The target is a GYD family protein from Bradyrhizobium: MKYVLLGNLSPEWASRQSERIGKAKARLDNLGIKIESIHYTQGYYDFVDVIDAPNAEAVLAFSVWYSTQGLGRIQSMPAFDAKSFETAIKNAAG

The starting binder is a nanobody (VHH): QVQLVETGGGLVQAGGSLRLSCAASGNISSFNSLGWYRQAPGKQRELVAAIVSNGRTIYADSVQGRFTISRDNAKNAVYLQMNSLTPEDTAVYFCNAWRILSGSTFGVDDYWGQGTQVTVSS

Computed backbone of the complex, before any changes:
Amino acid sequence: MKYVLLGNLSPEWASRQSERIGKAKARLDNLGIKIESIHYTQGYYDFVDVIDAPNAEAVLAFSVWYSTQGLGRIQSMPAFDAKSFETAIKNAAG
Amino acid sequence: QVQLVETGGGLVQAGGSLRLSCAASGNISSFNSLGWYRQAPGKQRELVAAIVSNGRTIYADSVQGRFTISRDNAKNAVYLQMNSLTPEDTAVYFCNAWRILSGSTFGVDDYWGQGTQVTVSS
Repeated sequence: MKYVLLGNLSPEWASRQSERIGKAKARLDNLGIKIESIHYTQGYYDFVDVIDAPNAEAVLAFSVWYSTQGLGRIQSMPAFDAKSFETAIKNAAG
Repeated sequence: QVQLVETGGGLVQAGGSLRLSCAASGNISSFNSLGWYRQAPGKQRELVAAIVSNGRTIYADSVQGRFTISRDNAKNAVYLQMNSLTPEDTAVYFCNAWRILSGSTFGVDDYWGQGTQVTVSS
């Protein structure tokens, strides 16, 4: 399943890019989560990622771990392709 | 596309040493992370060791002080020296190379080898 992650980096870790990414990649691999894309953003959020995860519990585990390690905070949103969205439109109509 | 091939696995007695090698089919100098992972039967795959782009290393707590990761950019190779092996180190070991793509793609390359078996007898 695809998710969009919206994240904020802690001040301690914002400039420690190489180490932070290495730790996060290792944890994502342990949870069976694949990164599809990474965007660094200017504004309220510091990064936006697209990921593929086995289930919502894996995404929750990553988000909790990220916070408990002091790396930052993550919000996550399940993401749907256009076909799934059109099916949802039909189901709502009916 | 980059292919990764692990060698150096095998059977070793507890207390022994092995050196794993990972040969890459392409240039490894551009990767954000080069690493070794392992997966024991019935367990999740876990990081063993990684070298990140600024040269810093990351080790799992269970291998700290016993294992050493290194790289040779000229040979496009990554190595894992494993000393003081215990039966708990028995697993399939995988080489991984990962990078964030630049430009408008925003994608990632995430390459994995097929793995090499390490078996540590008591």

The site on the target is a helical stretch from Gln17 to Asn30, together with a strand from Ile35 to Tyr40. Numbering is sequential along each chain and follows no antibody scheme. The nanobody's CDR2 sits near target Ser18 and Gly22, while its framework residues Tyr37, Arg45, Leu47 and Trp112 cover the far end of the helix at Ala26, Asp29 and Asn30. CDR3 runs along the strand, with its Trp98 touching both strand and helix. All structures and outcomes here come from computational prediction, and none has been confirmed by experiment.

The first candidate combines Asn54Gln and Trp98Asp in the binder, and it is predicted to bind far worse than the start. Asn54 in CDR2 rests against target Ser18, and Trp98 lies across target Ile21, Lys25, Ile35 and Ile38. With the changes, the model cannot place the nanobody reliably. A small, charged aspartate is probably a poor substitute for an indole among isoleucines, although its effect cannot be separated from that of Gln54.

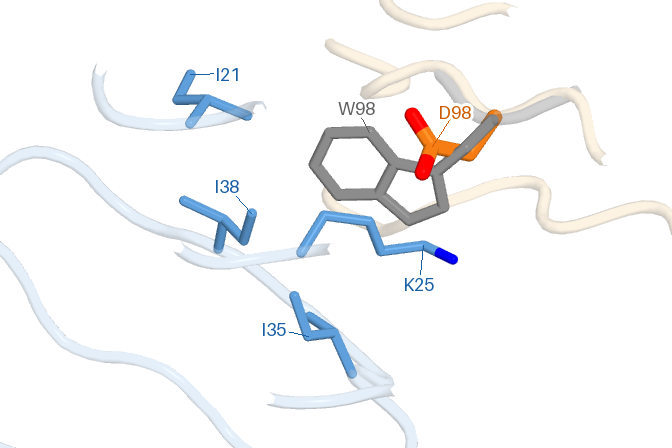
Trp98Asp on the earlier design's pose, with the old side chain in gray, the new one in orange and target Ile21, Lys25, Ile35 and Ile38 in blue. Each close-up shows one of several predicted models, with close polar atoms joined by dashes; a bond that most other predictions lack is treated as absent in the text.

Trp98Leu with Val108Ser is much less likely to bind than the start, by the model. Val108 in CDR3 shares target Ile35 and Ile38 with Trp98, so both changes take nonpolar surface away from the same patch. No dependable complex emerges, perhaps because leucine and serine together cover too little of it.

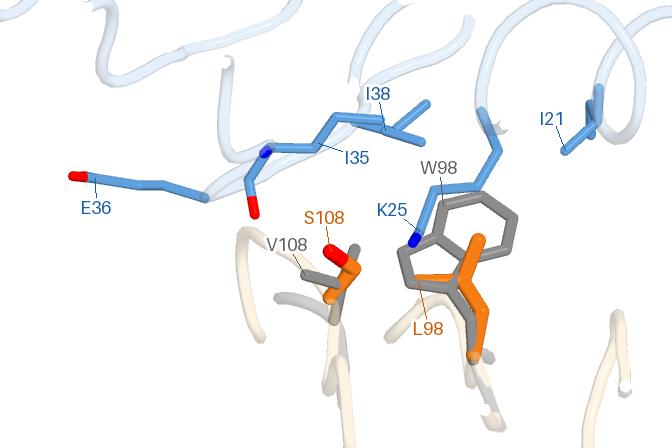
Trp98Leu and Val108Ser on the earlier pose, beside target Ile21, Lys25, Ile35 and Ile38.

Pairing Phe106Ile with Asp110Ala gives a candidate predicted to bind far worse than the start. In CDR3, Phe106 makes a main-chain hydrogen bond with target Ile38 and lays its ring against His39. Binder Asp110 forms a salt bridge with target Lys25 but also sits near the like charge of Asp29. Alanine would remove the attraction along with the repulsion, and isoleucine lacks the flat ring. The variant's placement is too uncertain to say which matters more.

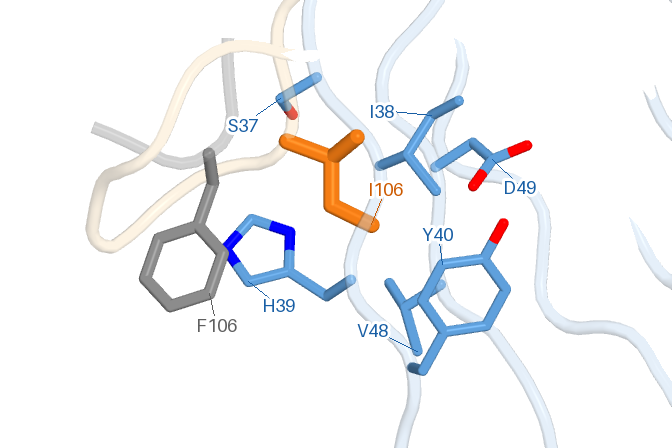
Phe106Ile on the earlier pose, with target residues including Ser37, Ile38, His39 and Tyr40.

Gly107Met and Val108Ile together make binding far less likely, by the model. Binder Gly107 only grazes target Glu36 and Ser37, next to the contact of Val108 with Ile35 and Ile38. The new side chains have no trustworthy position. Extra bulk may crowd the strand, or the loop may need the backbone freedom of glycine.

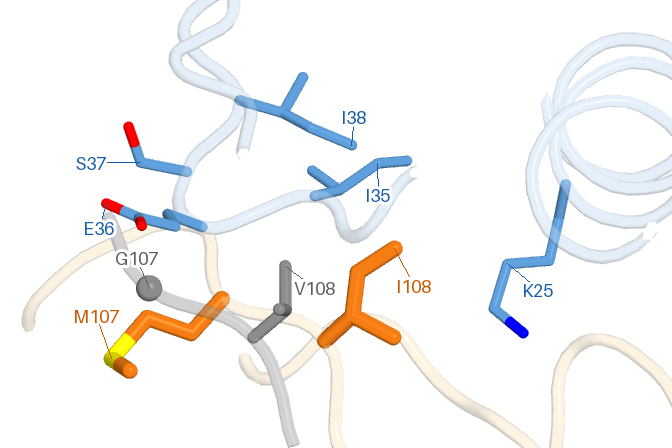
Gly107Met and Val108Ile with target Lys25 and Ile35 through Ile38.

The candidate carrying Ile100Phe and Val108Gln is predicted to bind much worse than the start. Both original CDR3 residues lean on target Ile38, and the model finds no convincing arrangement for their replacements. A large ring and a long polar amide could each fit badly where compact, branched side chains sat.

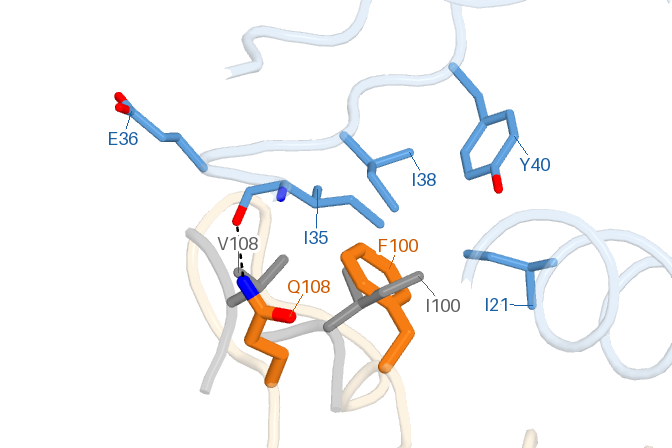
Ile100Phe and Val108Gln with target Ile21, Ile35, Glu36, Ile38 and Tyr40.

With Arg56His, Trp98Met and Asp110Tyr, predicted binding is far worse than for the start. Arg56 in CDR2 has only a glancing contact with target Glu19. The other changes replace the broad indole with a thin, flexible chain and remove the charge that pairs with target Lys25. Those seem the likelier causes, but there is no reliable structure to check them against.

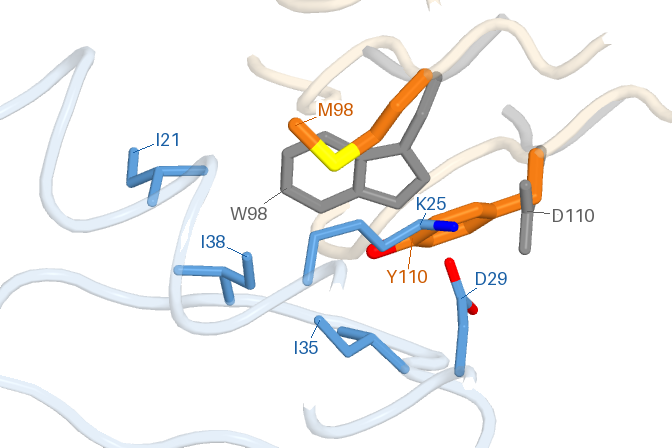
Trp98Met and Asp110Tyr on the earlier pose, near target Ile21, Lys25, Asp29, Ile35 and Ile38.

Ile58Gln, Asn96Glu and Val108Arg leave the nanobody far less likely to bind, by the model, so the start remains the best design so far. Binder Ile58 covers target Gly22, where the lack of a side chain exposes the helix backbone, and binder Asn96 just reaches target Lys25. The variant settles into no clear binding mode. Polar or charged groups at the nonpolar contacts of positions 58 and 108 are a plausible reason.

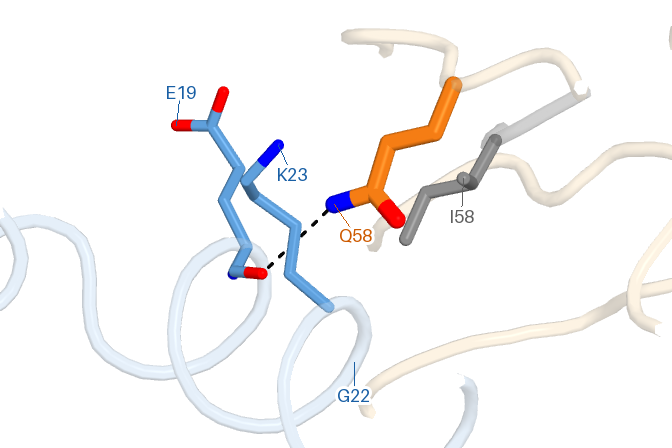
Ile58Gln with target Glu19, Gly22 and Lys23.

Arg56Lys with Val108Thr is predicted to bind better than the start. Where arginine hardly met target Glu19, Lys56 forms a salt bridge with it, despite the nearby positive charge of target Arg16. Thr108 stays against target Ile38 and trades packing on Ile35 for a hydrogen bond to that residue's backbone. Threonine has nearly the shape of valine, so it can plausibly add a polar bond without disturbing the fit. Either change could account for the gain, and both are carried forward.

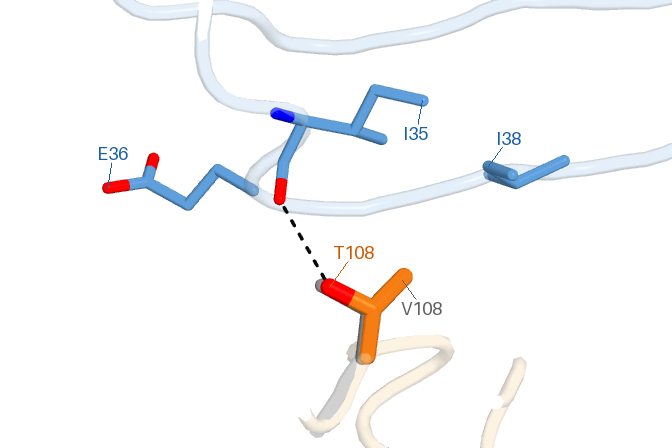
Val108Thr with target Ile35, Glu36 and Ile38.

Adding Ile58Leu and Phe106Tyr makes that design more likely to bind, by the model. Leu58 still covers target Gly22 and now also reaches Lys23, perhaps because leucine branches farther from the backbone. Tyr106 keeps the main-chain bond to target Ile38 and the ring contact with His39. The visible difference is at position 58, though neither change is tested alone. This candidate becomes the best design so far.

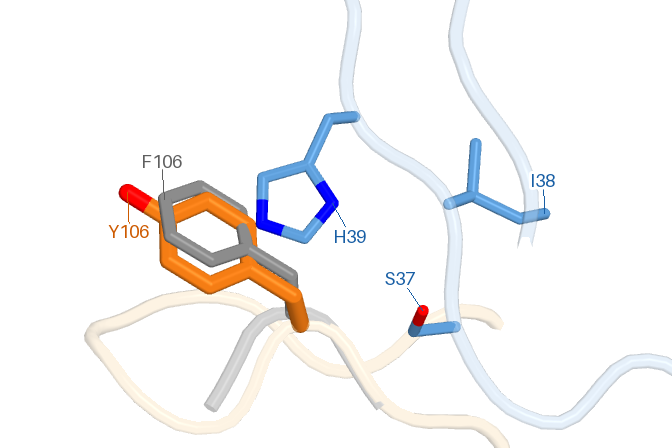
Phe106Tyr with target Ser37, Ile38 and His39.

The combination of Ile100Gly and Tyr106Trp is predicted to bind far worse than the best design so far. Gly100 gives up the packing on target Ile38 and merely brushes Ile21. Trp106 lies against target Ser37, without the main-chain bond to Ile38 or the His39 contact. Elsewhere, binder Trp98 loses target Ile38, Asn54 leaves Ser18, and Asn96 loses a hydrogen bond it had been making to Lys25. New contacts from binder Leu101 to target Ile38 and Tyr40, and from binder Asn32 to target Ser18, apparently do not compensate for the altered fit along the strand.

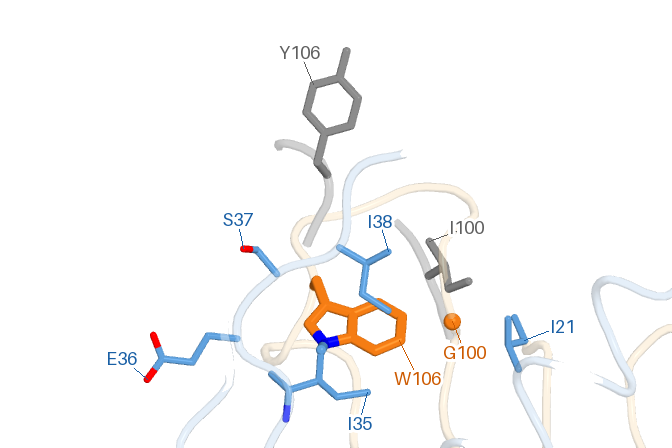
Ile100Gly and Tyr106Trp, with the old binder laid onto the new pose, beside target Ile21 and Ile35 through Ile38.

A candidate with Ser53Pro, Lys56Arg and Trp98Ile is much less likely to bind than the best design so far, by the model. Proline removes the hydroxyl from Ser53, a CDR2 residue that hydrogen bonds to target Ser18, and it also constrains the loop. Arginine at 56 made little contact with target Glu19 earlier, and isoleucine at 98 is probably too short to span helix and strand. With no credible complex, the loss cannot be divided among them.

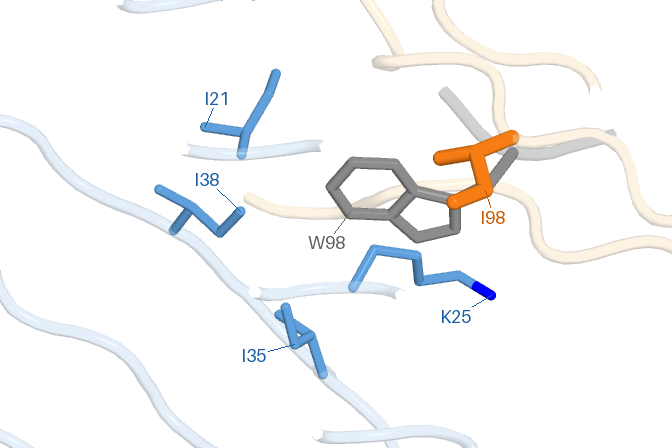
Trp98Ile on the earlier pose, among target Ile21, Lys25, Ile35 and Ile38.

For Asn54Thr with Asp110Asn, the prediction is far worse binding than the best design so far. Thr54 leaves target Ser18 and only skims Glu19. Asn110 has no lasting contact with the target, so the Lys25 salt bridge is gone. Binder Tyr37 also loses target Ala26, Arg45 its backbone hydrogen bond to Asn30, and Leu58 its hold on Gly22, while binder Val52 and Ile100 pick up target Gly22 and Ile21, respectively. Asparagine is about the size of aspartate, which suggests that the charge matters, although Thr54 may contribute.

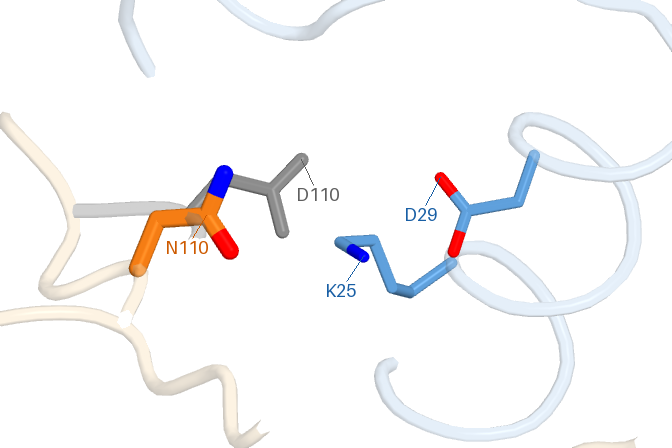
Asp110Asn with target Lys25 and Asp29.

Val52Thr and Tyr106Leu yield a nanobody predicted to bind much worse than the best design so far. Val52 in CDR2 sits against target Ser18, and the Tyr106 ring against target His39. The model cannot dock the variant with any certainty. Leucine, like isoleucine earlier, may be a poor stand-in for a ring at 106, but each was tried alongside another change.

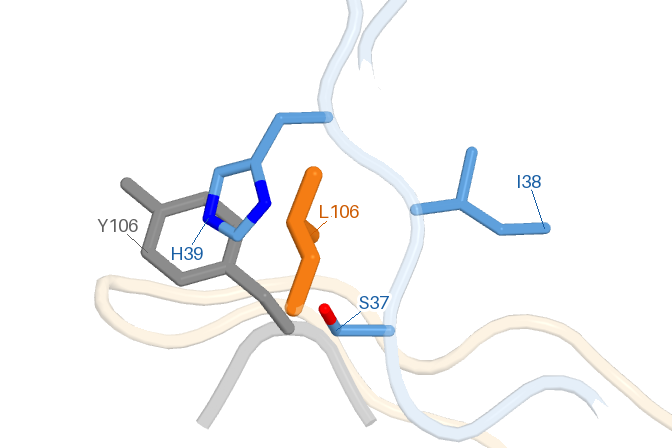
Tyr106Leu with target Ser37, Ile38 and His39.

Leu58Tyr with Trp98Glu is far less likely to bind than the best design so far, by the model. Tyrosine brings a large ring to the spot where leucine fits against target Gly22 and Lys23, and glutamate puts a charge among the target's isoleucines. Glutamate could in principle pair with target Lys25, but no well-defined complex appears to support that.

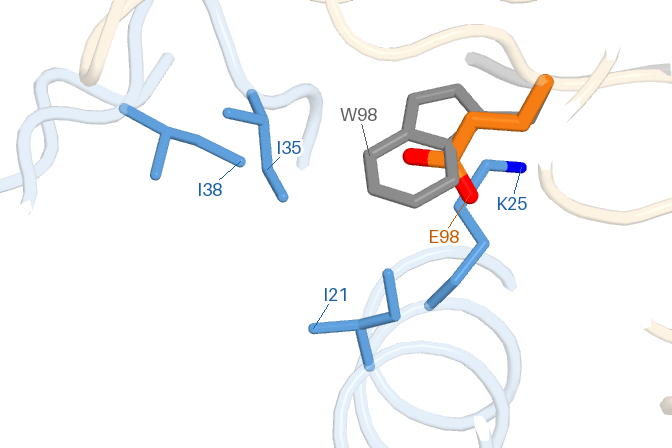
Trp98Glu on the earlier pose, with target Ile21, Lys25, Ile35 and Ile38.

Together, Ser33Leu, Thr57Leu and Tyr106Phe give a candidate predicted to bind better than the best design so far, and all three are kept. Ser33 in CDR1 had no consistent contact, whereas Leu33 lies against target Gly22 and Lys25, where exposed backbone and the lysine's aliphatic stem should suit a nonpolar side chain. Position 57 in CDR2 makes no stable contact before or after, and Phe106 holds target Ile38 and His39 as tyrosine did. Binder Thr108 sits more steadily on target Ile38, while Leu58 lets go of Lys23. Leu33 is the most visible explanation, but its effect is not isolated.

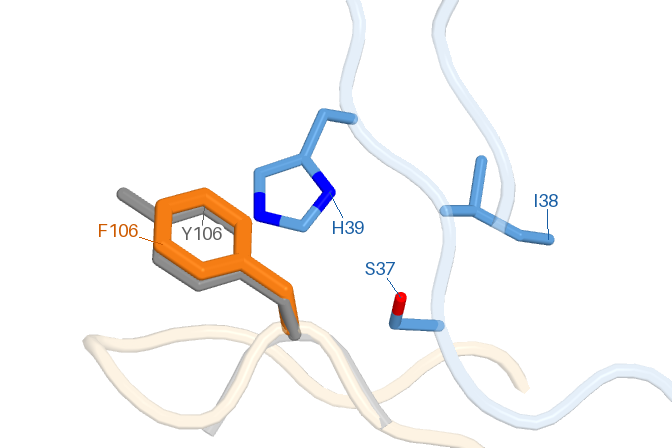
Tyr106Phe with target Ser37, Ile38 and His39.

Trp98Asp and Phe106Gln, made on this new design, are predicted to make it bind far worse. Asp98 touches target Lys25 and forms a salt bridge with it, but the packing on Ile21, Ile35 and Ile38 disappears, and Gln106 keeps no regular contact. The nanobody shifts: its Tyr37 moves from target Asp29 to Lys25, its Leu47 leaves Ala26, and its Gln44 and Leu58 find target Arg27 and Glu19, respectively. The new ion pair seems a poor exchange for the nonpolar packing and the main-chain bond to the strand.

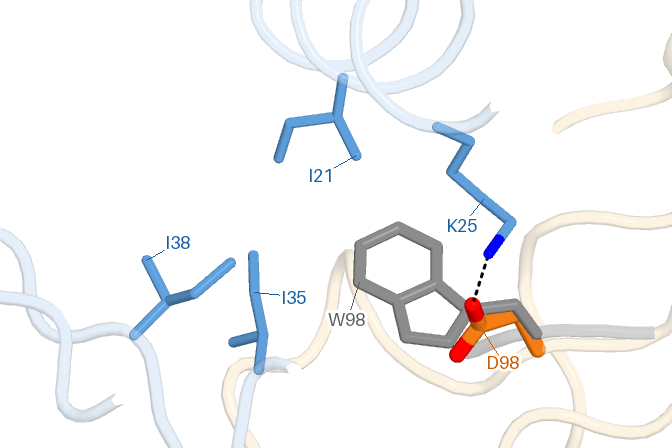
Trp98Asp with target Ile21, Lys25, Ile35 and Ile38.

The best design overall carries Ser33Leu, Arg56Lys, Thr57Leu, Ile58Leu and Val108Thr, with position 106 back at phenylalanine. It is predicted to bind far better than the start, and the model is confident of its interface.

Its sequence is: QVQLVETGGGLVQAGGSLRLSCAASGNISSFNLLGWYRQAPGKQRELVAAIVSNGKLLYADSVQGRFTISRDNAKNAVYLQMNSLTPEDTAVYFCNAWRILSGSTFGTDDYWGQGTQVTVSS

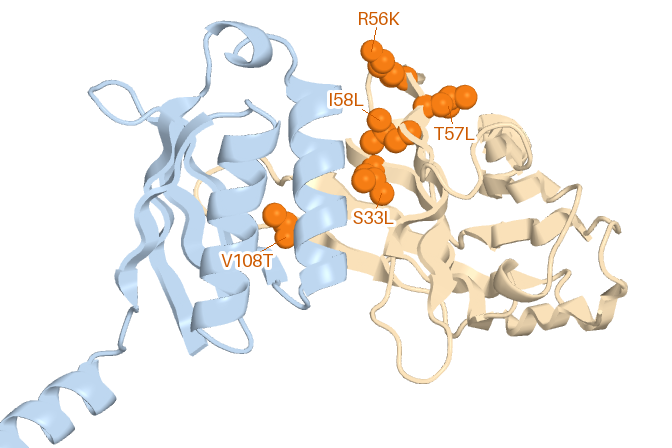
The whole final complex, with the target in pale blue, the binder in pale orange and the side chains that differ from the start as orange spheres.

Because changes always came in groups, the preference at any one position is an inference. The predictions favor a binder whose CDR3 joins the target's helix to its strand, with tryptophan at 98 across target Ile21, Lys25, Ile35 and Ile38, and isoleucine at 100 beside it. Along the strand, they favor phenylalanine or tyrosine at 106, with the ring on target His39 and the main chain bonded to Ile38, and a compact threonine at 108 that reaches the backbone of target Ile35.

On the helix, they favor leucines at binder positions 33 and 58 around target Gly22, lysine at 56 opposite target Glu19, and aspartate at 110 opposite target Lys25. The CDR2 contacts with target Ser18 and the framework contacts with Ala26, Asp29 and Asn30 persist in every improved design. The predictions argue against a smaller or charged residue at 98, glycine or phenylalanine at 100, a nonaromatic residue or tryptophan at 106, extra bulk at 107 and 108, and loss of the negative charge at 110.